# Editing a minibinder against a BspC domain-containing protein

The target is a BspC domain-containing protein from Chitinolyticbacter.

Target sequence: MNRLLLPLLLAAPLLASAAEAPQAVSADVIRCYERLLERVPKRTPYSSILASESQLAAGQVERQRSAFSSRISQPVDARVIIRGTGWRERTEVPLWLKCGLNNGQIVTWEVEKRVSQNPS

Starting binder: SPELERILEKYDLPEYEEVFEELAGQPLIRRRPGQLLAAFRFLVRRSGAPADERRDALFRELERAAARAA

Structure prediction before any mutation:
């Protein structure tokens, strides 16, 4: 009796209705997350990453000229910050998922273990 | 999508019911096939379900379908 919820739930694009419209997510946040989904498994020890829809909706875009992070001095005019999780070996690790933008284009990125309330 | 739904029906995977319920609450991710697949794979790993041939075949079919939808 516990079987056919599967097709309806994962066929969710067919179930998406106007009633499901509420959480606006920044286009910059979406682009950053998609870039990191592709890049992180190829360039870092994390074999995969995840950010939930609520974490994407809470993603922040800081619009100020600054160095990107304490480890990457690339100047950027905006920084995207997303709370997420990475899989490393057999362990989930809470991560900051970060992208640096110049003129709306991603020019650098980093994932950083979340050990404080704010990324470095 | 109808193709993703057909693939999931082809595999008898009742042990993944909690994963599917969690994804049902994420409509923005569900509209993006690549994000949906990434979330599904991550949540299946979190569930502790064994890495077996059925899971791997399912992941390969879903990956191909998501690539066609992109």
């Amino acid at each position: 009796m516990n079987r056919l919820l599967l097709p309806l739930l994962l066929a969710a694009p067919l179930l998406a209705s106007a009633a499901e419209a509420p959480q606006a997510v920044s286009a910059d946040v979406i682009r950053c997350y998609e870039r990191l989904l592709e890049r992180v498994p190829k360039r870092t020890p994390y074999s995969s990453i995840l950010a939930s829809e609520s974490q994407l909706a809470a993603g922040q875009v800081e619009r100020q000229r600054s160095a990107f992070s304490s480890r990457i001095s690339q100047p950027v005019d905006a920084r995207v910050i997303i709370r997420g999780t990475g899989w490393r070996e057999r362990t989930e690790v809470p991560l900051w998922l970060k992208c640096g933008l110049n003129n709306g284009q991603i020019v650098t990125w980093e994932v950083e273990k979340r050990v404080s309330q704010n990324p470095s | 999508s109808p193709e993703l739904e057909r693939i999931l029906e082809k595999y008898d995977l009742p042990e993944y019911e909690e994963v599917f319920e969690e994804l049902a609450g994420q409509p923005l991710i569900r509209r993006r096939p690549g994000q949906l697949l990434a979330a599904f794979r991550f949540l299946v790993r979190r569930s502790g379900a064994p890495a077996d041939e059925r899971r791997d075949a399912l992941f390969r079919e879903l990956e191909r379908a998501a690539a066609r939808a992109a």

All structures and binding effects described here are inferred by computation, and none has been measured.

## The binder's loop and neighboring helices

Step 1. What do F20Y and Q26N do to the starting binder?

Prediction: The pair is inferior by the score, and the starting design stays. Binder F20, in helix 2, rests against target L9, while loop residue Q26 lies against target E53 and hydrogen-bonds to its backbone. The variant cannot be placed reliably. A shorter amide might miss that backbone, or tyrosine's hydroxyl might suit leucine poorly, but the effects cannot be separated.

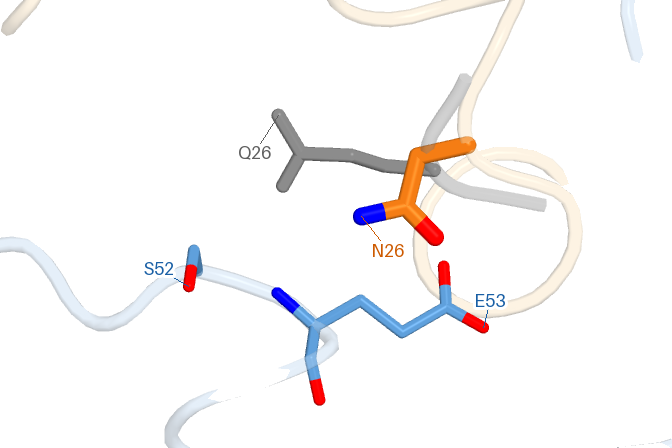
Q26N near target S52 and E53, with the variant laid onto the earlier pose; in close-ups the old side chain is gray, the new one orange and target residues blue. Here and below, any dashes link polar atoms that lie close in one sampled model; some don't hold up in repeat predictions, and the text doesn't count them.

Step 2. How does the binder fare with Q35I and A51P?

Prediction: It comes out ahead, and both edits are carried forward. In helix 3, binder I35 gives up glutamine's hydrogen bond to target E34 and packs against both Y33 and E34, a plausible setting for a nonpolar side chain. Loop position 51 has no lasting target contact before or after.

The pose also shifts. Binder L28 gains target I30 and L56, and binder R32 forms a salt bridge with E34, while binder I29 leaves target S52 and binder R30 leaves target A12. Neither edit can take the credit alone.

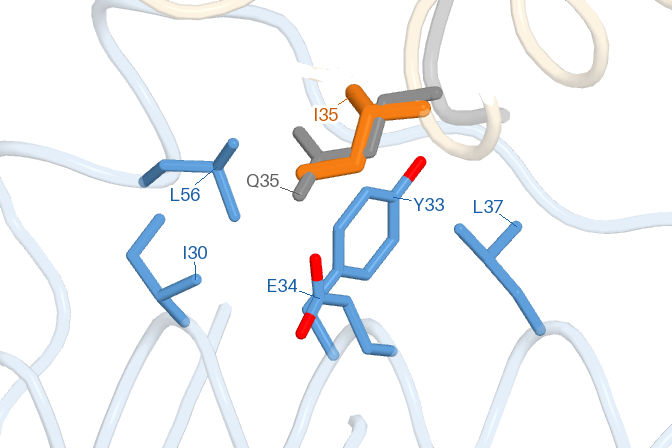
Q35I with target I30, Y33, E34, L37 and L56.

Step 3. What follows from R46Y in helix 3?

Prediction: The edit is predicted to be severely damaging and is dropped. Binder R46 forms a salt bridge with E92 on a target strand. Tyrosine has no positive charge to offer, which may explain why no dependable pose emerges.

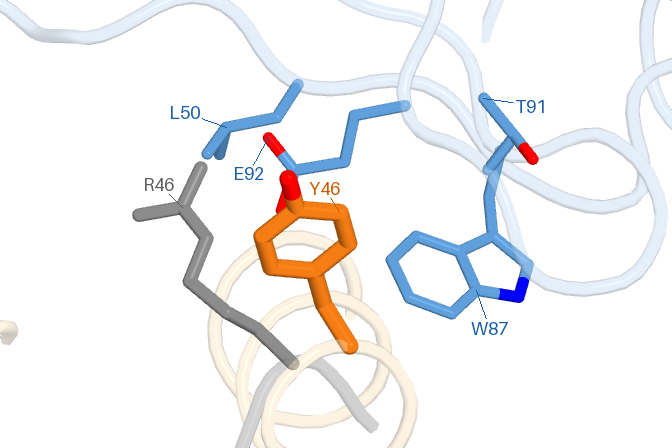
R46Y near target L50, W87, T91 and E92, with the variant laid onto the earlier pose.

Step 4. And if A39L accompanies R46Y?

Prediction: This variant falls far behind the best design so far. Binder A39 only grazes target L50. Leucine could in principle reach further, but the salt bridge is again removed and the placement is again uncertain. Since R46Y is damaging by itself, this says little about L39.

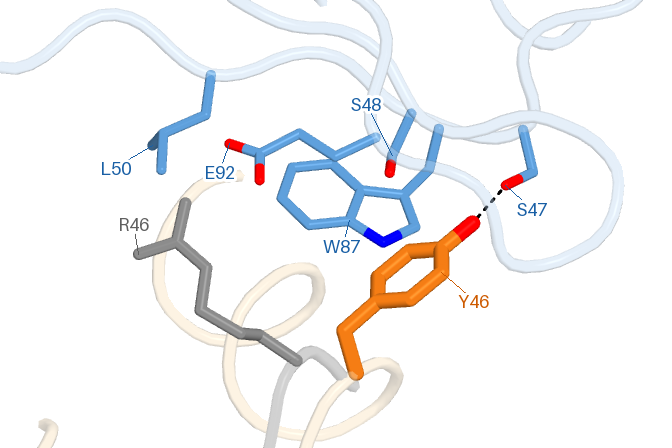
R46Y with target S47, S48, L50, W87 and E92.

## Around target E53, Y33 and W87

Step 5. What is the effect of L28V with L37A, both on the binder?

Prediction: The pair is far superior by the score and joins the best design so far. In the loop, binder V28 keeps leucine's packing against target V25 and E53 and its backbone hydrogen bond to E53, but no longer reaches I30 or L56. Binder position 37, in helix 3, has no steady contact as either residue.

The contacts do not explain so large a gain. Valine's branching may favor a useful loop shape, or alanine may suit the helix better.

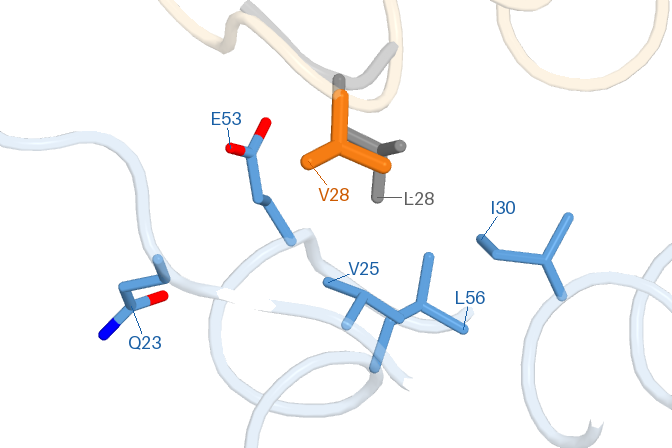
L28V with target Q23, V25, I30, E53 and L56.

Step 6. Where do V28N and I35W leave the design?

Prediction: They leave it behind the best design so far, and neither is kept. Binder N28 loses target V25 but adds hydrogen bonds to E53 and the backbone of Q23. Binder W35 extends beyond target Y33 and E34 to I30, L37 and L56, and hydrogen-bonds to E34.

As the pose moves, binder P27 gains target P22 and E53, but the salt bridge from binder R32 to E34 disappears, as does the packing of binder A38 on target L37. Added contacts may not repay displaced ones, or the cost of taking polar groups out of water.

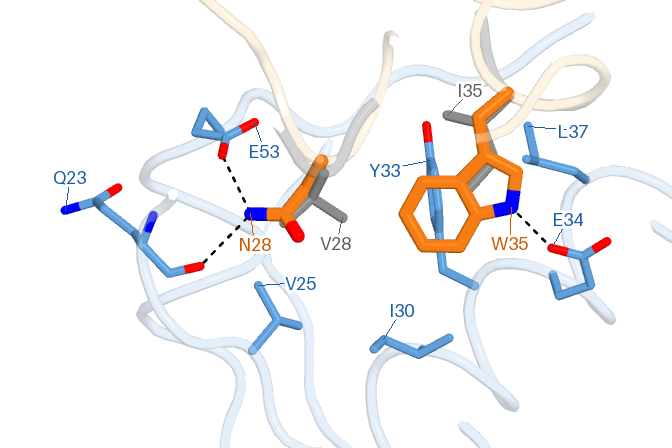
I35W and V28N with target Q23, V25, I30, Y33, E34, L37 and E53, the old binder laid onto the new pose.

Step 7. What happens with A24G and I35A?

Prediction: The combination is predicted to be strongly damaging and is set aside. Binder A35 loses isoleucine's packing on target Y33 and E34 and merely brushes target L37, although binder R45 gains a hydrogen bond to target S47. Position 24 has no stable contact either way, but glycine there may loosen helix 2. Lost packing and a floppier helix could both contribute.

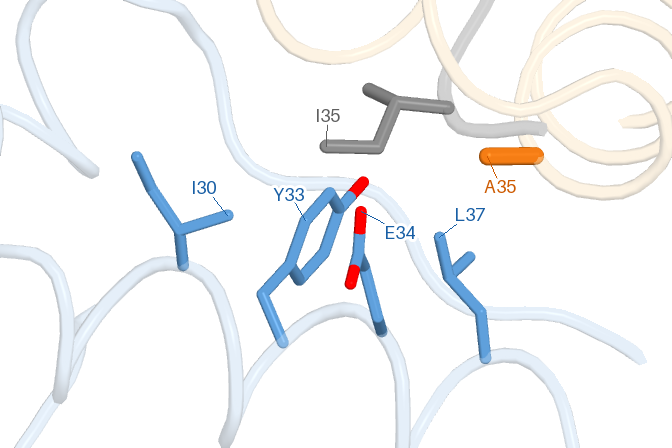
I35A with target I30, Y33, E34 and L37.

Step 8. How do Q26L and R45K compare with the best design so far?

Prediction: They come out far behind and are discarded. Binder L26 lies against target E53, as glutamine does. In helix 3, binder R45 only skims target S47, S48 and W87, whereas K45 hydrogen-bonds to S47 and packs on W87. In the shifted pose, binder P27 also gains E53 and binder I35 gains target L37.

These contacts do not account for the drop. A nonpolar leucine beside charged E53 is one possible cost.

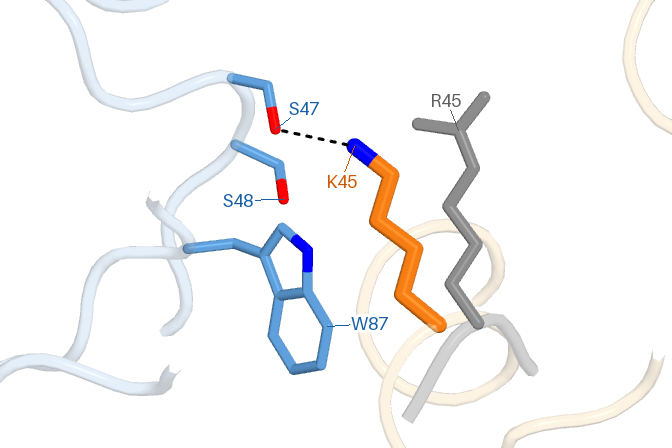
R45K with target S47, S48 and W87, the old binder laid onto the new pose.

## From the loop into helix 3

Step 9. What does R30G do in the binder's loop?

Prediction: The edit is predicted to be advantageous and is carried forward. Neither arginine nor glycine holds a steady target contact here, but neighboring binder I29 regains its packing on target S52. Glycine allows backbone angles that other residues resist, so it may let the loop settle against the target.

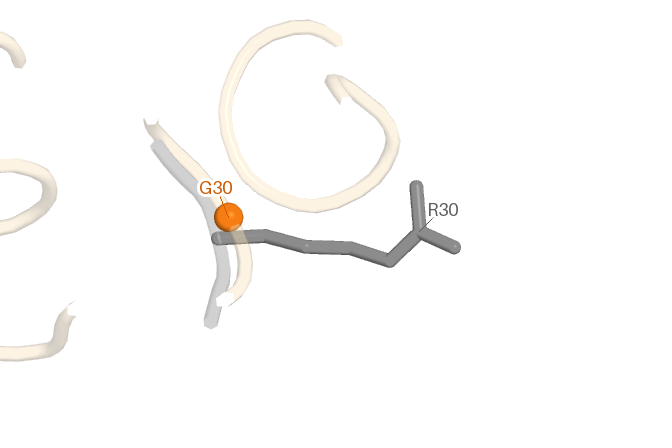
R30G, with no target residue close enough to be drawn.

Step 10. How does the design respond to V19I and G34A?

Prediction: The score is essentially level, so the best design so far stands. Binder position 19, in helix 2, has no persistent target contact before or after. Binder position 34, in helix 3, just grazes target L37 with or without the added methyl group.

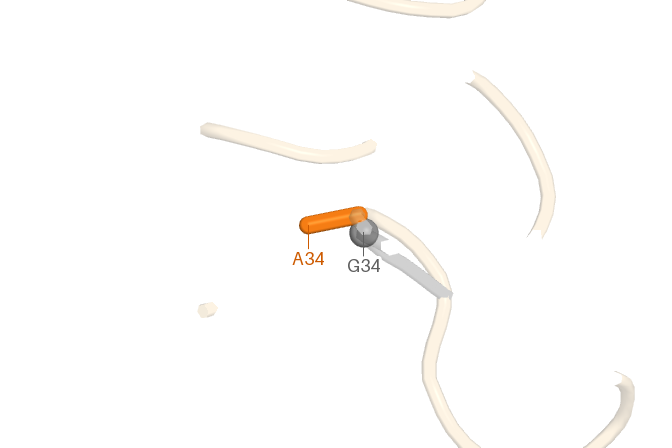
G34A, with no target residue close enough to be drawn.

Step 11. What comes of F42I together with R45I?

Prediction: The variant is markedly inferior by the score and is not kept. Binder F42 lies across the target's strands, touching S48, I49, L50, T85, W87 and E92, while binder R45 only brushes S47 and W87. With both changed, no trustworthy pose is found. Isoleucine probably cannot cover the surface that the flat ring does, though R45I may share the blame.

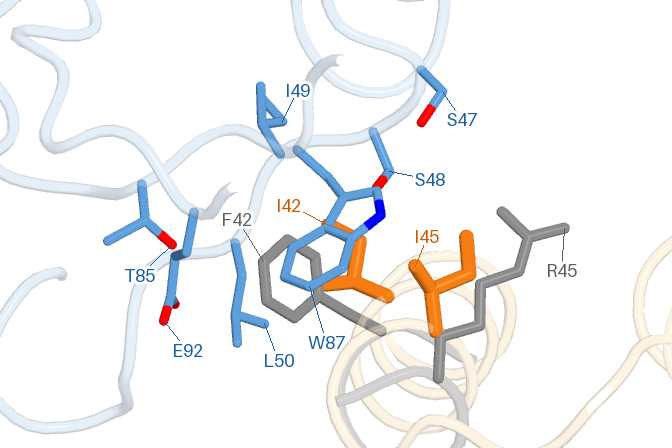
F42I and R45I with target S47, S48, I49, L50, T85, W87 and E92.

Step 12. What about R32P, in the loop leading into helix 3?

Prediction: It falls far behind in the prediction and is dropped. Binder R32 now packs against target I30, and the proline variant has no reliable placement. Proline removes the long side chain and restricts the backbone, and either change could unsettle the loop.

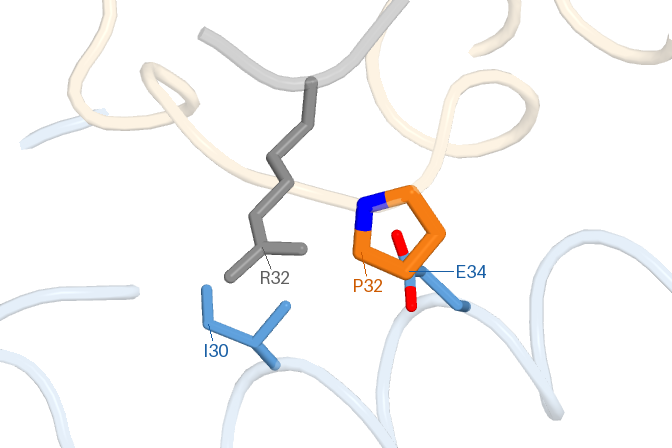
R32P near target I30 and E34, with the variant laid onto the earlier pose.

## Binder position 46 and the flanking segments

Step 13. What does D52T do in the loop after helix 3?

Prediction: The edit is predicted to be tolerated, with no clear gain, and is not adopted. Neither residue has a lasting target contact, so the negative charge at this binder position appears dispensable.

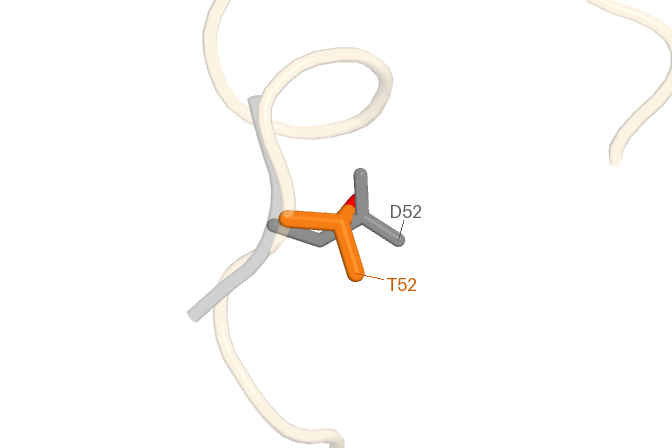
D52T, with the old binder laid onto the new pose and no target residue close enough to be drawn.

Step 14. How does R46F fare?

Prediction: It is inferior by the score, and arginine stays. Binder F46 packs against target W87 and E92, but the salt bridge is gone and binder F42 loses its own contact with E92. Ring packing seems a poor trade for the charge pair.

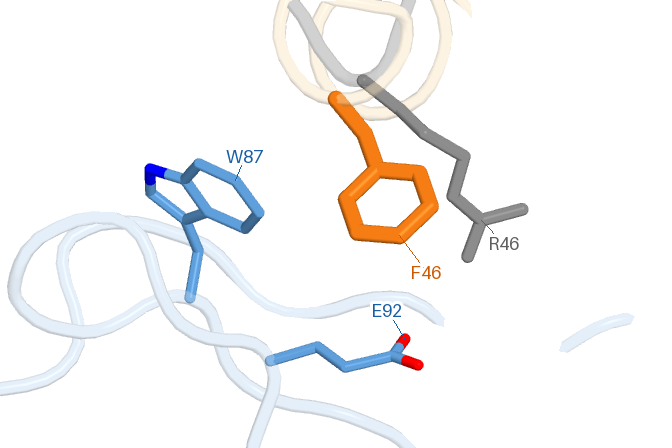
R46F with target W87 and E92, the old binder laid onto the new pose.

Step 15. And R46W?

Prediction: This edit is predicted to be heavily damaging and is also dropped. Binder W46 reaches target W87, T91 and E92, again at the expense of the salt bridge and of F42's contact with E92. Tyrosine, phenylalanine and tryptophan all trail arginine, which suggests that charge matters more here than aromatic surface.

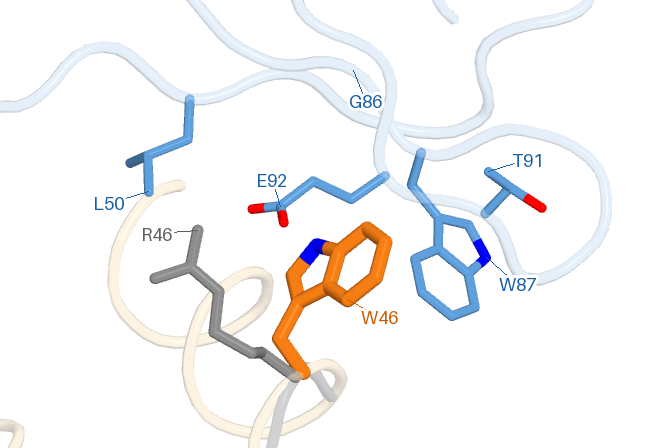
R46W with target L50, G86, W87, T91 and E92.

Step 16. What is the effect of E17D in helix 2?

Prediction: The variant scores about even with the best design so far, which is retained. The edit shortens the binder side chain and keeps its charge, and neither form steadily touches the target.

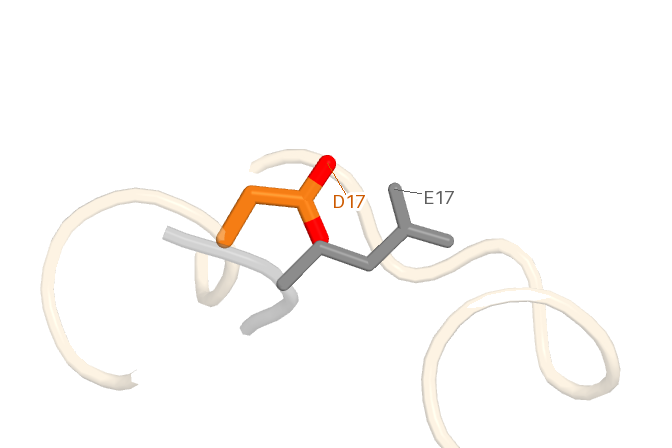
E17D, with no target residue close enough to be drawn.

## What this target wants

The best design overall comes from step 9 and carries L28V, R30G, Q35I, L37A and A51P. It is far superior to the start by the score, and its interface is predicted with confidence.

Final binder: SPELERILEKYDLPEYEEVFEELAGQPVIGRRPGILAAAFRFLVRRSGAPPDERRDALFRELERAAARAA

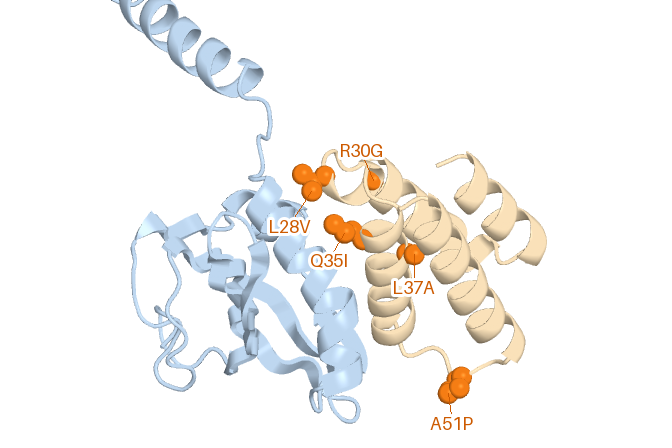
The whole final complex, with the target pale blue, the binder pale orange and side chains that differ from the start as orange spheres.

Against the target's strands, the predictions favor an aromatic ring at binder position 42, L43 beside target L50, and a positively charged R46 paired with target E92. Against the target's Y33, E34 and L37, they favor a medium-sized nonpolar residue such as I35, with binder A38 also touching target L37.

Around target E53, they favor a loop in which Q26 through I29 pack closely, compact V28 and I29 make backbone hydrogen bonds, and glycine follows at 30. Binder R32 then rests on target I30.

The predictions argue against aromatic residues at binder position 46 and proline at 32. With less certainty, because these edits come in pairs, they discourage alanine or tryptophan at 35, asparagine at 28, and replacing Q26, F42 or R45. Added contacts alone do not ensure better predicted binding.